Editing a nanobody against Porphyromonadaceae flavodoxin

The surface this nanobody covers on Porphyromonadaceae flavodoxin combines helices and neighbouring loops, with acidic side chains scattered among hydrophobic ones. The structures and outcomes described here were all computed, not measured.

Target: MKTIGLLYSKSTAFTAEVGARIAEAWGEGIEYVDIDTARLEDVEKHSALILGTPTYFNGELPSAWSEFLPEVEDADFTGKKVAIYGPGDQVGSPMSFADGVGILAEFFEALGAEIVGRTSEEGYSYEQSLAAREGSFLGLILDPTNQPELTDRRLSAWVKELKRELV

Starting nanobody: QVQLVESGGGLVQAGGSLRLSCTASGRTRYLYRFAWFRQAPGKEREFLATVYWFSDNTYYMDSVKGRFTISRDKGKNTVYLQMDSLKPEDTAVYYCTAKSILEPGHDYWGQGTQVTVSS

A model of the two together, with the target as the first chain:
């Protein structure tokens, strides 16, 4: 029985909180993978992945991700579906809004993965984002700083849709 | 490690055009953002434009929007800056920069190429 891998670092507090909520809502068939210690085999065994990442001030990935990505850089992810979520700050970082989601999407697409779990840009106000492609986001963007009241609804809707896409 | 080499600078008359090139070599698989800066004598370095490698997103400062165009050729690991309607105040050393996914907080820089616009 194949499982879904849920990848994030516990050192990124909001991302980890959301990850725990995803795992609880998902129930059986999902396994947390700690990217601070994971190896390629811990990722390859899953038929689909859910990735969580914040974005740092200059539109950069946190070090946990940048240190992990070389572990999988030569892998073939053809046939693997990848969904991505992360926080952003559309007021504080309007030119790099949730760029980490976009960077991970491009990286895993280059390995052959299919990016799923795209969401609407409706209800956000930003200037530029690497997570935006052709009128939608490449994943789920949460804004706990500026739109905390929307977090629960956005996350619940996303998990519900993902279960249909990945099952 | 990554090296960036700019080319295409030179002397041009006001109203003319130049195309600058920036070719990346080394561990280029992880480069995701390229930018052009310039620095005129006695002035601070000025950001001009950015292109993102994977998404085709671009951004321009108002001072060059409409006159300069940044673009990329993935097959050649090269970024271009097409500069049209050049003015004497565009005279500067032009620098290409790049950022890698693997090295947060670090930008690679080329050595620069001189652009001189005469009246």
């Amino acid at each position: 029985m194949k499982t879904i891998g849920l990848l994030y670092s516990k050192s990124t507090a909001f991302t980890a909180e959301v990850g725990a909520r995803i795992a609880e809502a998902w129930g059986e068939g999902i396994e947390y993978v700690d990217i601070d210690t994971a190896r390629l085999e811990d990722v390859e065994k899953h038929s689909a992945l859910i990735l969580g990442t914040p974005t740092y001030f200059n539109g950069e990935l946190p070090s946990a991700w940048s240190e992990f990505l070389p572990e999988v850089e030569d892998a073939d992810f053809t046939g693997k579906k990848v969904a991505i979520y992360g926080p952003g700050d559309q007021v504080g970082s309007p030119m790099s809004f949730a760029d980490g989601v976009g960077i991970l999407a491009e990286f895993f697409e280059a390995l052959g993965a299919e990016i799923v779990g795209r969401t609407s840009e409706e209800g956000y106000s930003y200037e530029q984002s690497l997570a935006a492609r052709e009128g939608s986001f490449l994943g789920l963007i949460l804004d706990p700083t500026n739109q905390p009241e929307l977090t629960d609804r956005r996350l619940s809707a996303w998990v519900k849709e993902l279960k249909r896409e990945l099952v | 490690q990554v090296q960036l080499v700019e080319s295409g600078g030179g002397l041009v008359q006001a109203g003319g055009s130049l195309r600058l090139s920036c070719t990346a070599s080394g561990r280029t698989r992880y480069l995701y953002r390229f930018a052009w800066f310039r620095q005129a004598p006695g002035k601070e370095r000025e950001f001009l434009a950015t292109v993102y490698w994977f998404s085709d997103n671009t951004y321009y400062m108002d001072s060059v929007k409409g006159r300069f165009t940044i673009s990329r050729d993935k097959g050649k690991n090269t970024v271009y800056l097409q500069m049209d309607s050049l003015k004497p105040e565009d005279t500067a050393v032009y620098y290409c920069t790049a950022k890698s996914i693997l090295e947060p907080g670090h930008d690679y820089w080329g050595q620069g190429t001189q652009v001189t616009v005469s009246s």

Numbering is sequential along each chain rather than by an antibody scheme. Every edit was to the binder and was made on the current lead, initially the starting design.

In the first trial, swapping in Y32->V + Y59->W + I101->P left a weaker predicted binder. Y32 in CDR1 had rested against the target's I103 and L130, Y59 in CDR2 against M95, and I101 in CDR3 against I103. The variant could not be placed reliably, and no single edit could be blamed.

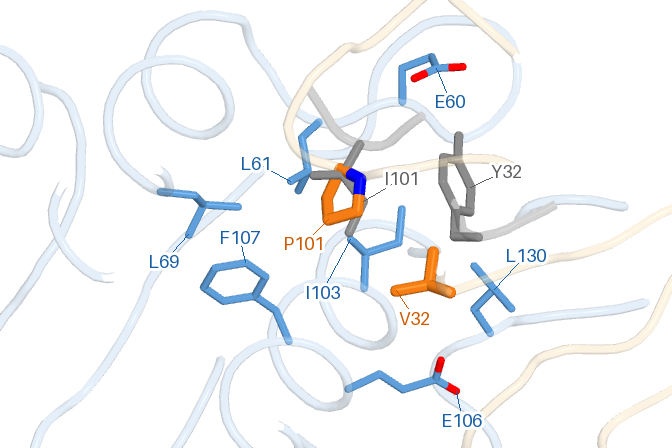
I101->P and Y32->V near target I103, F107 and L130, with old side chains gray, new ones orange and target residues blue. Here and below, any dashes link polar atoms that lie close in one sampled model; a bond that most other predictions lack is treated as absent in the text.

The E103->G variant was expected to bind less tightly than the current lead. This CDR3 glutamate had no lasting target contact, and the variant's placement was uncertain, so contacts did not explain the loss. Glycine may have loosened the loop.

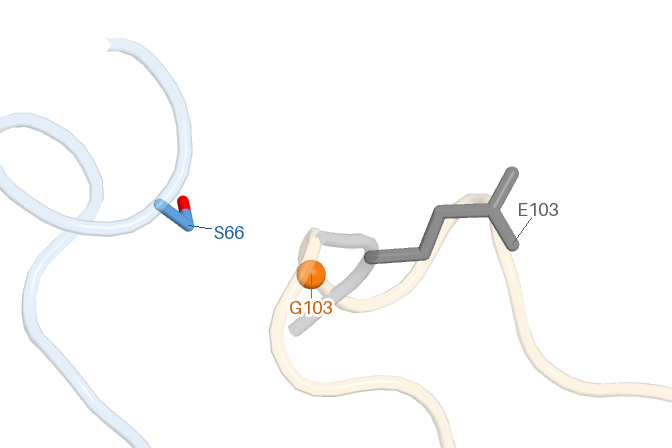
E103->G near target S66.

The thing to know about R27->L + Y32->F + F54->Y is that it greatly weakened the predicted interaction. R27 in CDR1 had formed a salt bridge with target E73, which leucine cannot do. Y32 had touched I103 and L130, and F54 in CDR2 had touched E106. No dependable complex emerged to show which edit mattered.

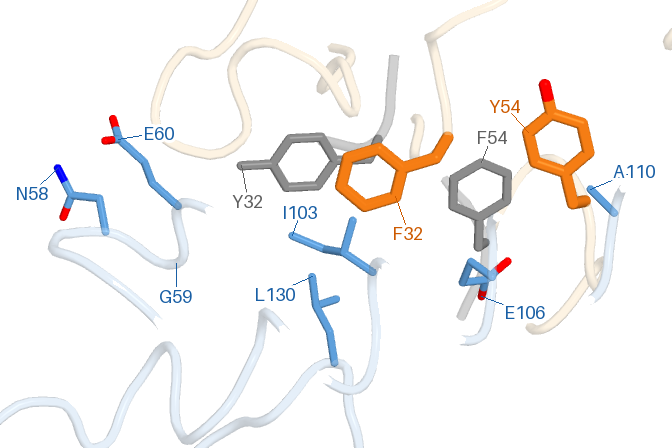
Y32->F and F54->Y near target I103, E106 and L130.

When Y30->F went into CDR1, predicted affinity rose. Tyrosine had hydrogen-bonded to target E73 and leaned on both E73 and F107, whereas phenylalanine gave up E73 and kept F107. Burying a hydroxyl in this greasy spot may have cost more than its bond repaid. This became the current lead.

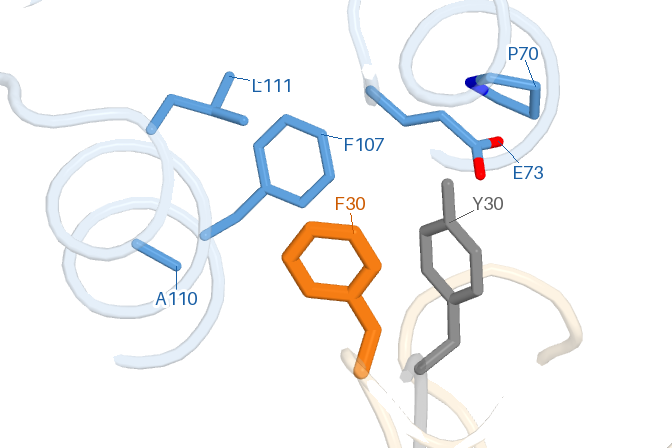
Y30->F near target E73, F107, A110 and L111.

Built from that lead, F30->Y + F54->H + Y59->W was modelled as the weaker binder. Y30 regained its bond to target E73, H54 stayed against E106, and W59 reached Q128 as well as M95. Polar contacts appeared elsewhere, but binder R29 lost the target's A110 backbone and binder L102 lost L69. Undoing the previous gain plausibly contributed, though it was not isolated.

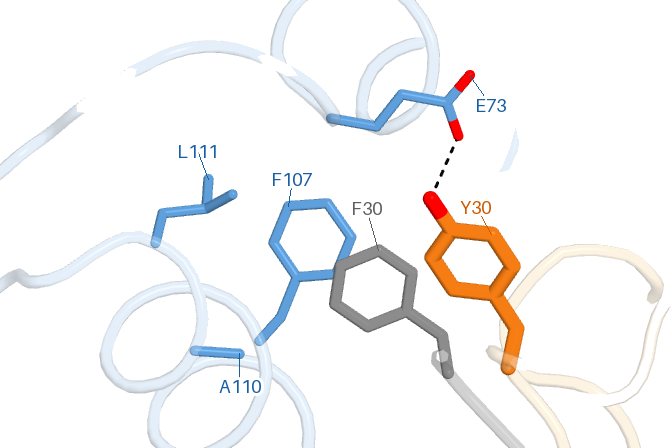
F30->Y near target E73 and F107.

Next came F30->L, a large predicted regression from the current lead. Phenylalanine had lain against target F107, and the leucine variant found no trustworthy placement. Hydrophobicity alone was apparently not enough here.

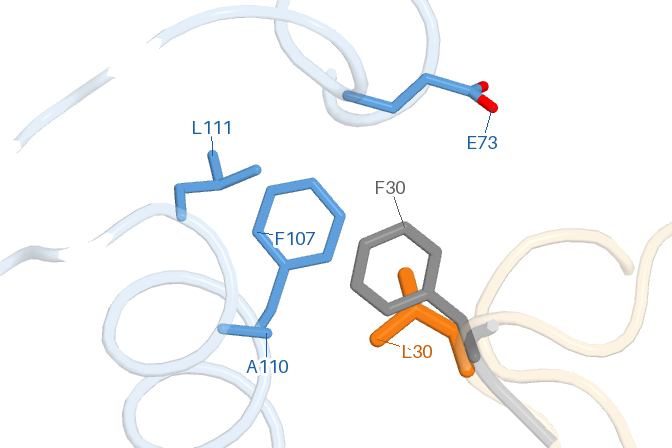
F30->L near target F107 and A110, with the variant overlaid on the earlier design's pose.

Swapping in S55->W + N57->Y + L102->I gave a stronger predicted binder. In CDR2, S55 had only grazed target L130, and N57 had grazed Q128 and S129. W55 now spread across I103, E106 and L130 and hydrogen-bonded to the L130 backbone, while Y57 met Q128 and L130 and bonded to the S129 backbone. In CDR3, I102 kept leucine's contacts with L69 and P70 and added F107. Binder R33 gained a salt bridge to target E60, although Y32 lost L130 and G105 lost its backbone bond to E60. The larger side chains probably covered more hydrophobic surface, but the credit belonged to the set, which was carried forward.

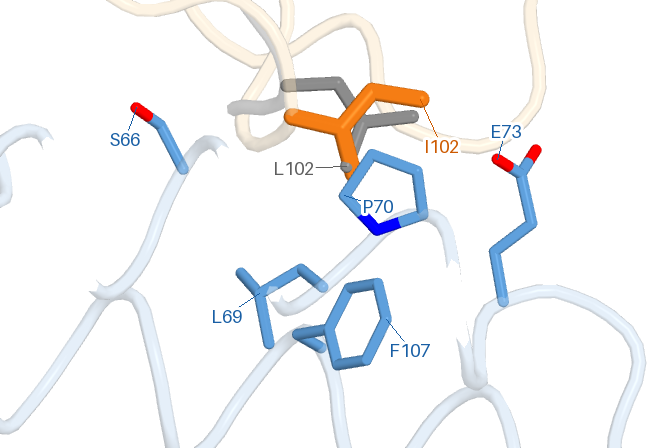
L102->I near target L69, P70 and F107.

The W55->G variant was predicted to bind less tightly than this new lead. Glycine kept none of tryptophan's hold on target I103, E106 and L130. Binder F54 picked up I103 and L130, apparently without replacing the large ring and its hydrogen bond.

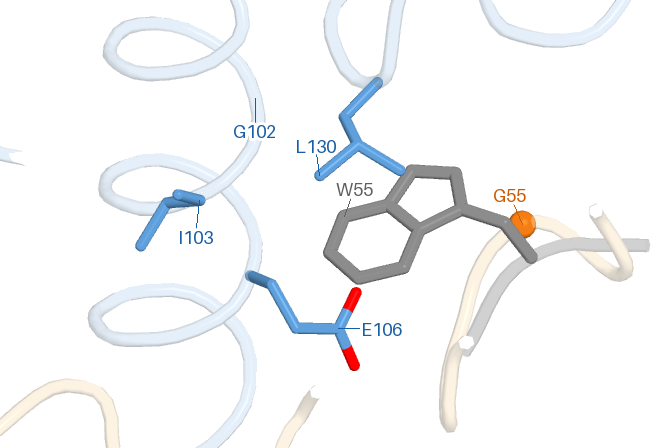
W55->G near target I103, E106 and L130.

Y52->H + I101->L + G105->D sharply weakened the modelled interaction. H52 in CDR2 still touched target L130, and L101 still touched I103 and F107. In CDR3, however, G105 had just brushed target E60, and aspartate put a negative charge beside it, while binder R33 lost its bonds to E60 and N58. Repulsion was plausible, but the other edits could also have hurt.

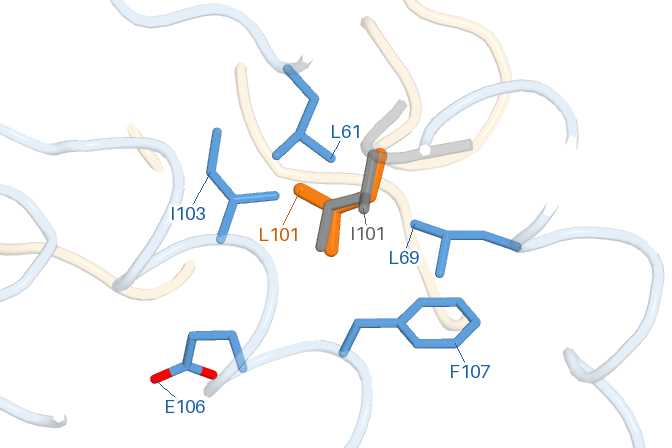
I101->L near target I103 and F107.

With Y52->M alone, predicted affinity fell. Methionine still reached target L130, but binder F30 lost A110 and R33 lost its bridge to E60, even as G105 regained its bond there. A rigid tyrosine ring may support the surrounding loops better than a flexible chain.

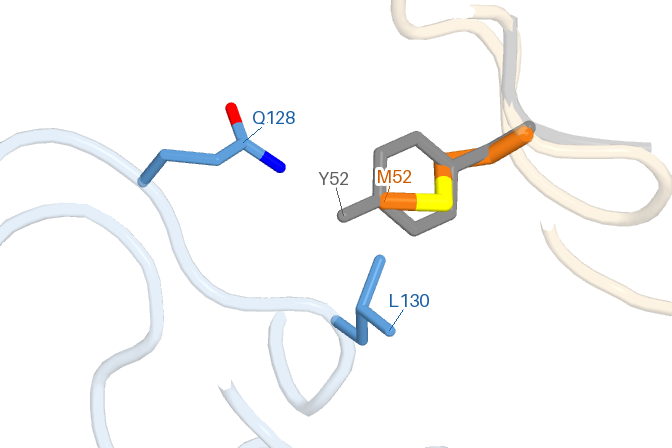
Y52->M near target Q128 and L130.

The F30->R + Y57->R + Y59->F variant was by far the weaker predicted binder beside the current lead. R30 kept target F107 and bonded to the E73 backbone, but lost A110. R57 bonded to the S129 and A132 backbones but gave up tyrosine's packing against Q128 and L130. F59 touched M95, where Y59 by now had no stable contact. Trading aromatic rings for charges on nonpolar surface was a likely, though unisolated, cause.

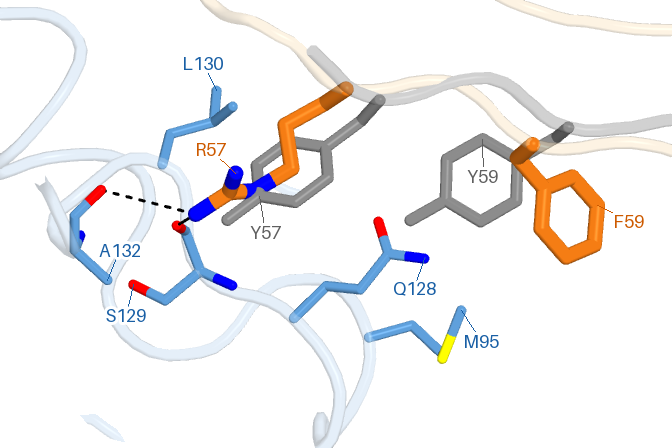
Y57->R and Y59->F near target M95, Q128, S129 and L130.

Then came Y59->N, a predicted improvement on the current lead. In place of the idle tyrosine, asparagine hydrogen-bonded to target Q128, and binder Y57 settled against S129. A short amide seemed well suited to pairing with the glutamine, and the edit was kept.

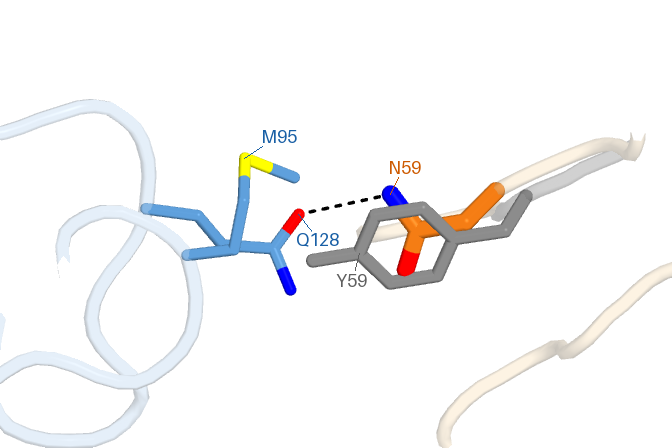
Y59->N near target M95 and Q128.

Swapping in F54->Y + Y57->F + N59->H left a much weaker predicted binder. Y54 still lay against target E106. F57 kept Q128 and L130 but, lacking a hydroxyl, lost the S129 backbone bond. H59 only skimmed M95 and Q128, without asparagine's bond, and binder W55 lost I103. Together these changes appeared to loosen CDR2's grip.

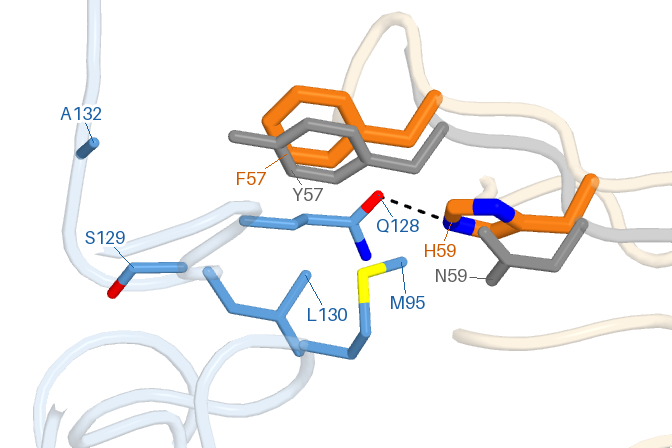
Y57->F and N59->H near target Q128, S129 and L130.

The I101->L variant was expected to bind far less tightly than the current lead. Leucine kept target I103 and F107 and even added E106, but binder F30 lost A110, R33 lost its E60 bridge, and W55 lost I103. Isoleucine's branching near the backbone may have helped its neighbours fit. This edit could therefore have explained much of the earlier loss with Y52->H + I101->L + G105->D.

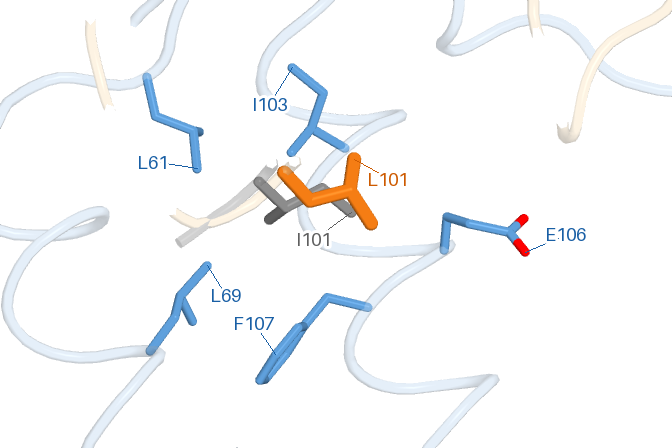
I101->L near target I103, E106 and F107.

Made on the newer lead, F30->L weakened the predicted interaction. Leucine retained target F107 but not A110, and binder I101 and I102 both lost F107. Binder R29 traded its A110 backbone bond for salt bridges to E73 and D74, which did not compensate. The phenyl ring seemed to hold this hydrophobic cluster together.

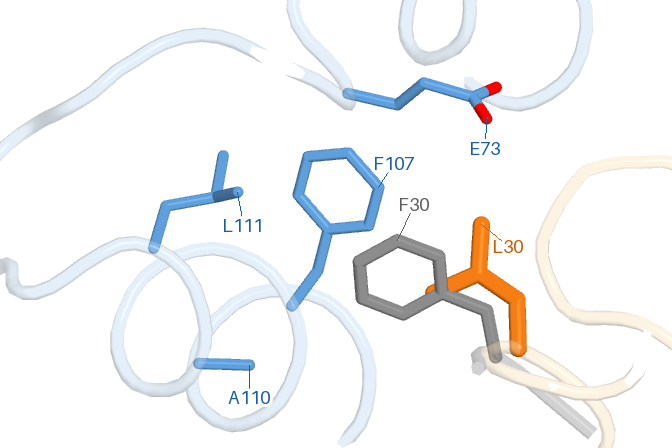
F30->L near target F107 and A110.

When W55->G went into the same lead, predicted affinity fell steeply. The contacts with target I103, E106 and L130 and the backbone bond vanished from this position, and binder F30 lost A110. Binder F54 reached G102, I103 and L130 but again seemed a poor substitute.

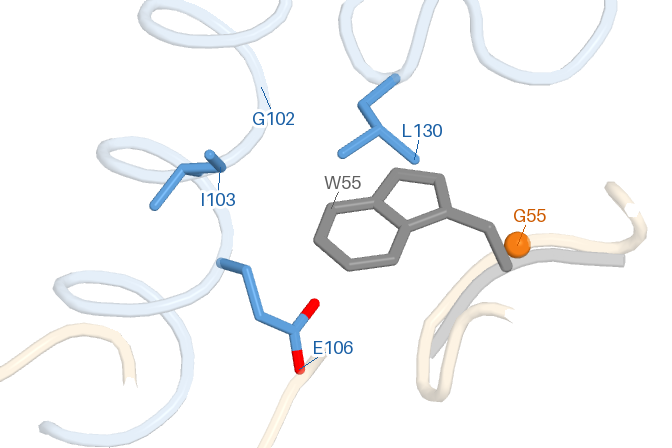
W55->G near target G102, I103, E106 and L130.

The best design overall carried Y30->F + S55->W + N57->Y + Y59->N + L102->I. It was predicted to bind far better than the start, with a confidently modelled interface.

Final nanobody: QVQLVESGGGLVQAGGSLRLSCTASGRTRFLYRFAWFRQAPGKEREFLATVYWFWDYTNYMDSVKGRFTISRDKGKNTVYLQMDSLKPEDTAVYYCTAKSIIEPGHDYWGQGTQVTVSS

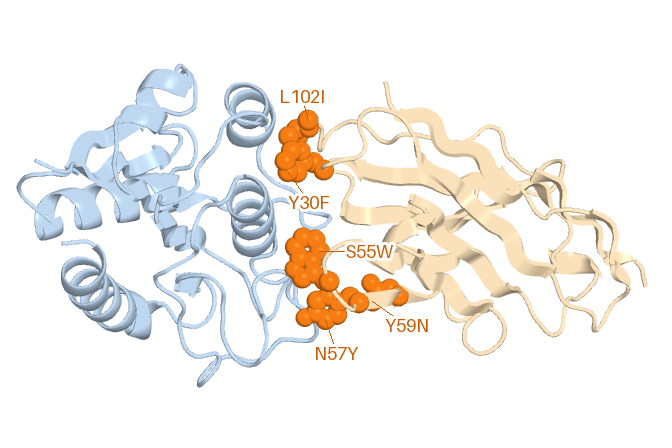
The whole final complex, with the target pale blue, the binder pale orange and side chains that differ from the start as orange spheres.

For this target, the predictions favor close hydrophobic packing around its I103, F107 and L130. On the binder, that means phenylalanine at 30, isoleucine at 101, tyrosine at 52 and tryptophan at 55. Tyrosine at 57 and isoleucine at 102 also fit, though neither was tested alone. Around that core, the models favor asparagine at 59 for target Q128 and retain positive side chains, with R27 facing E73 and R33 and K99 facing E60. They disfavor leucine or tyrosine at 30, leucine at 101, methionine at 52, glycine at 55 or 103 and, less certainly, an acid beside target E60.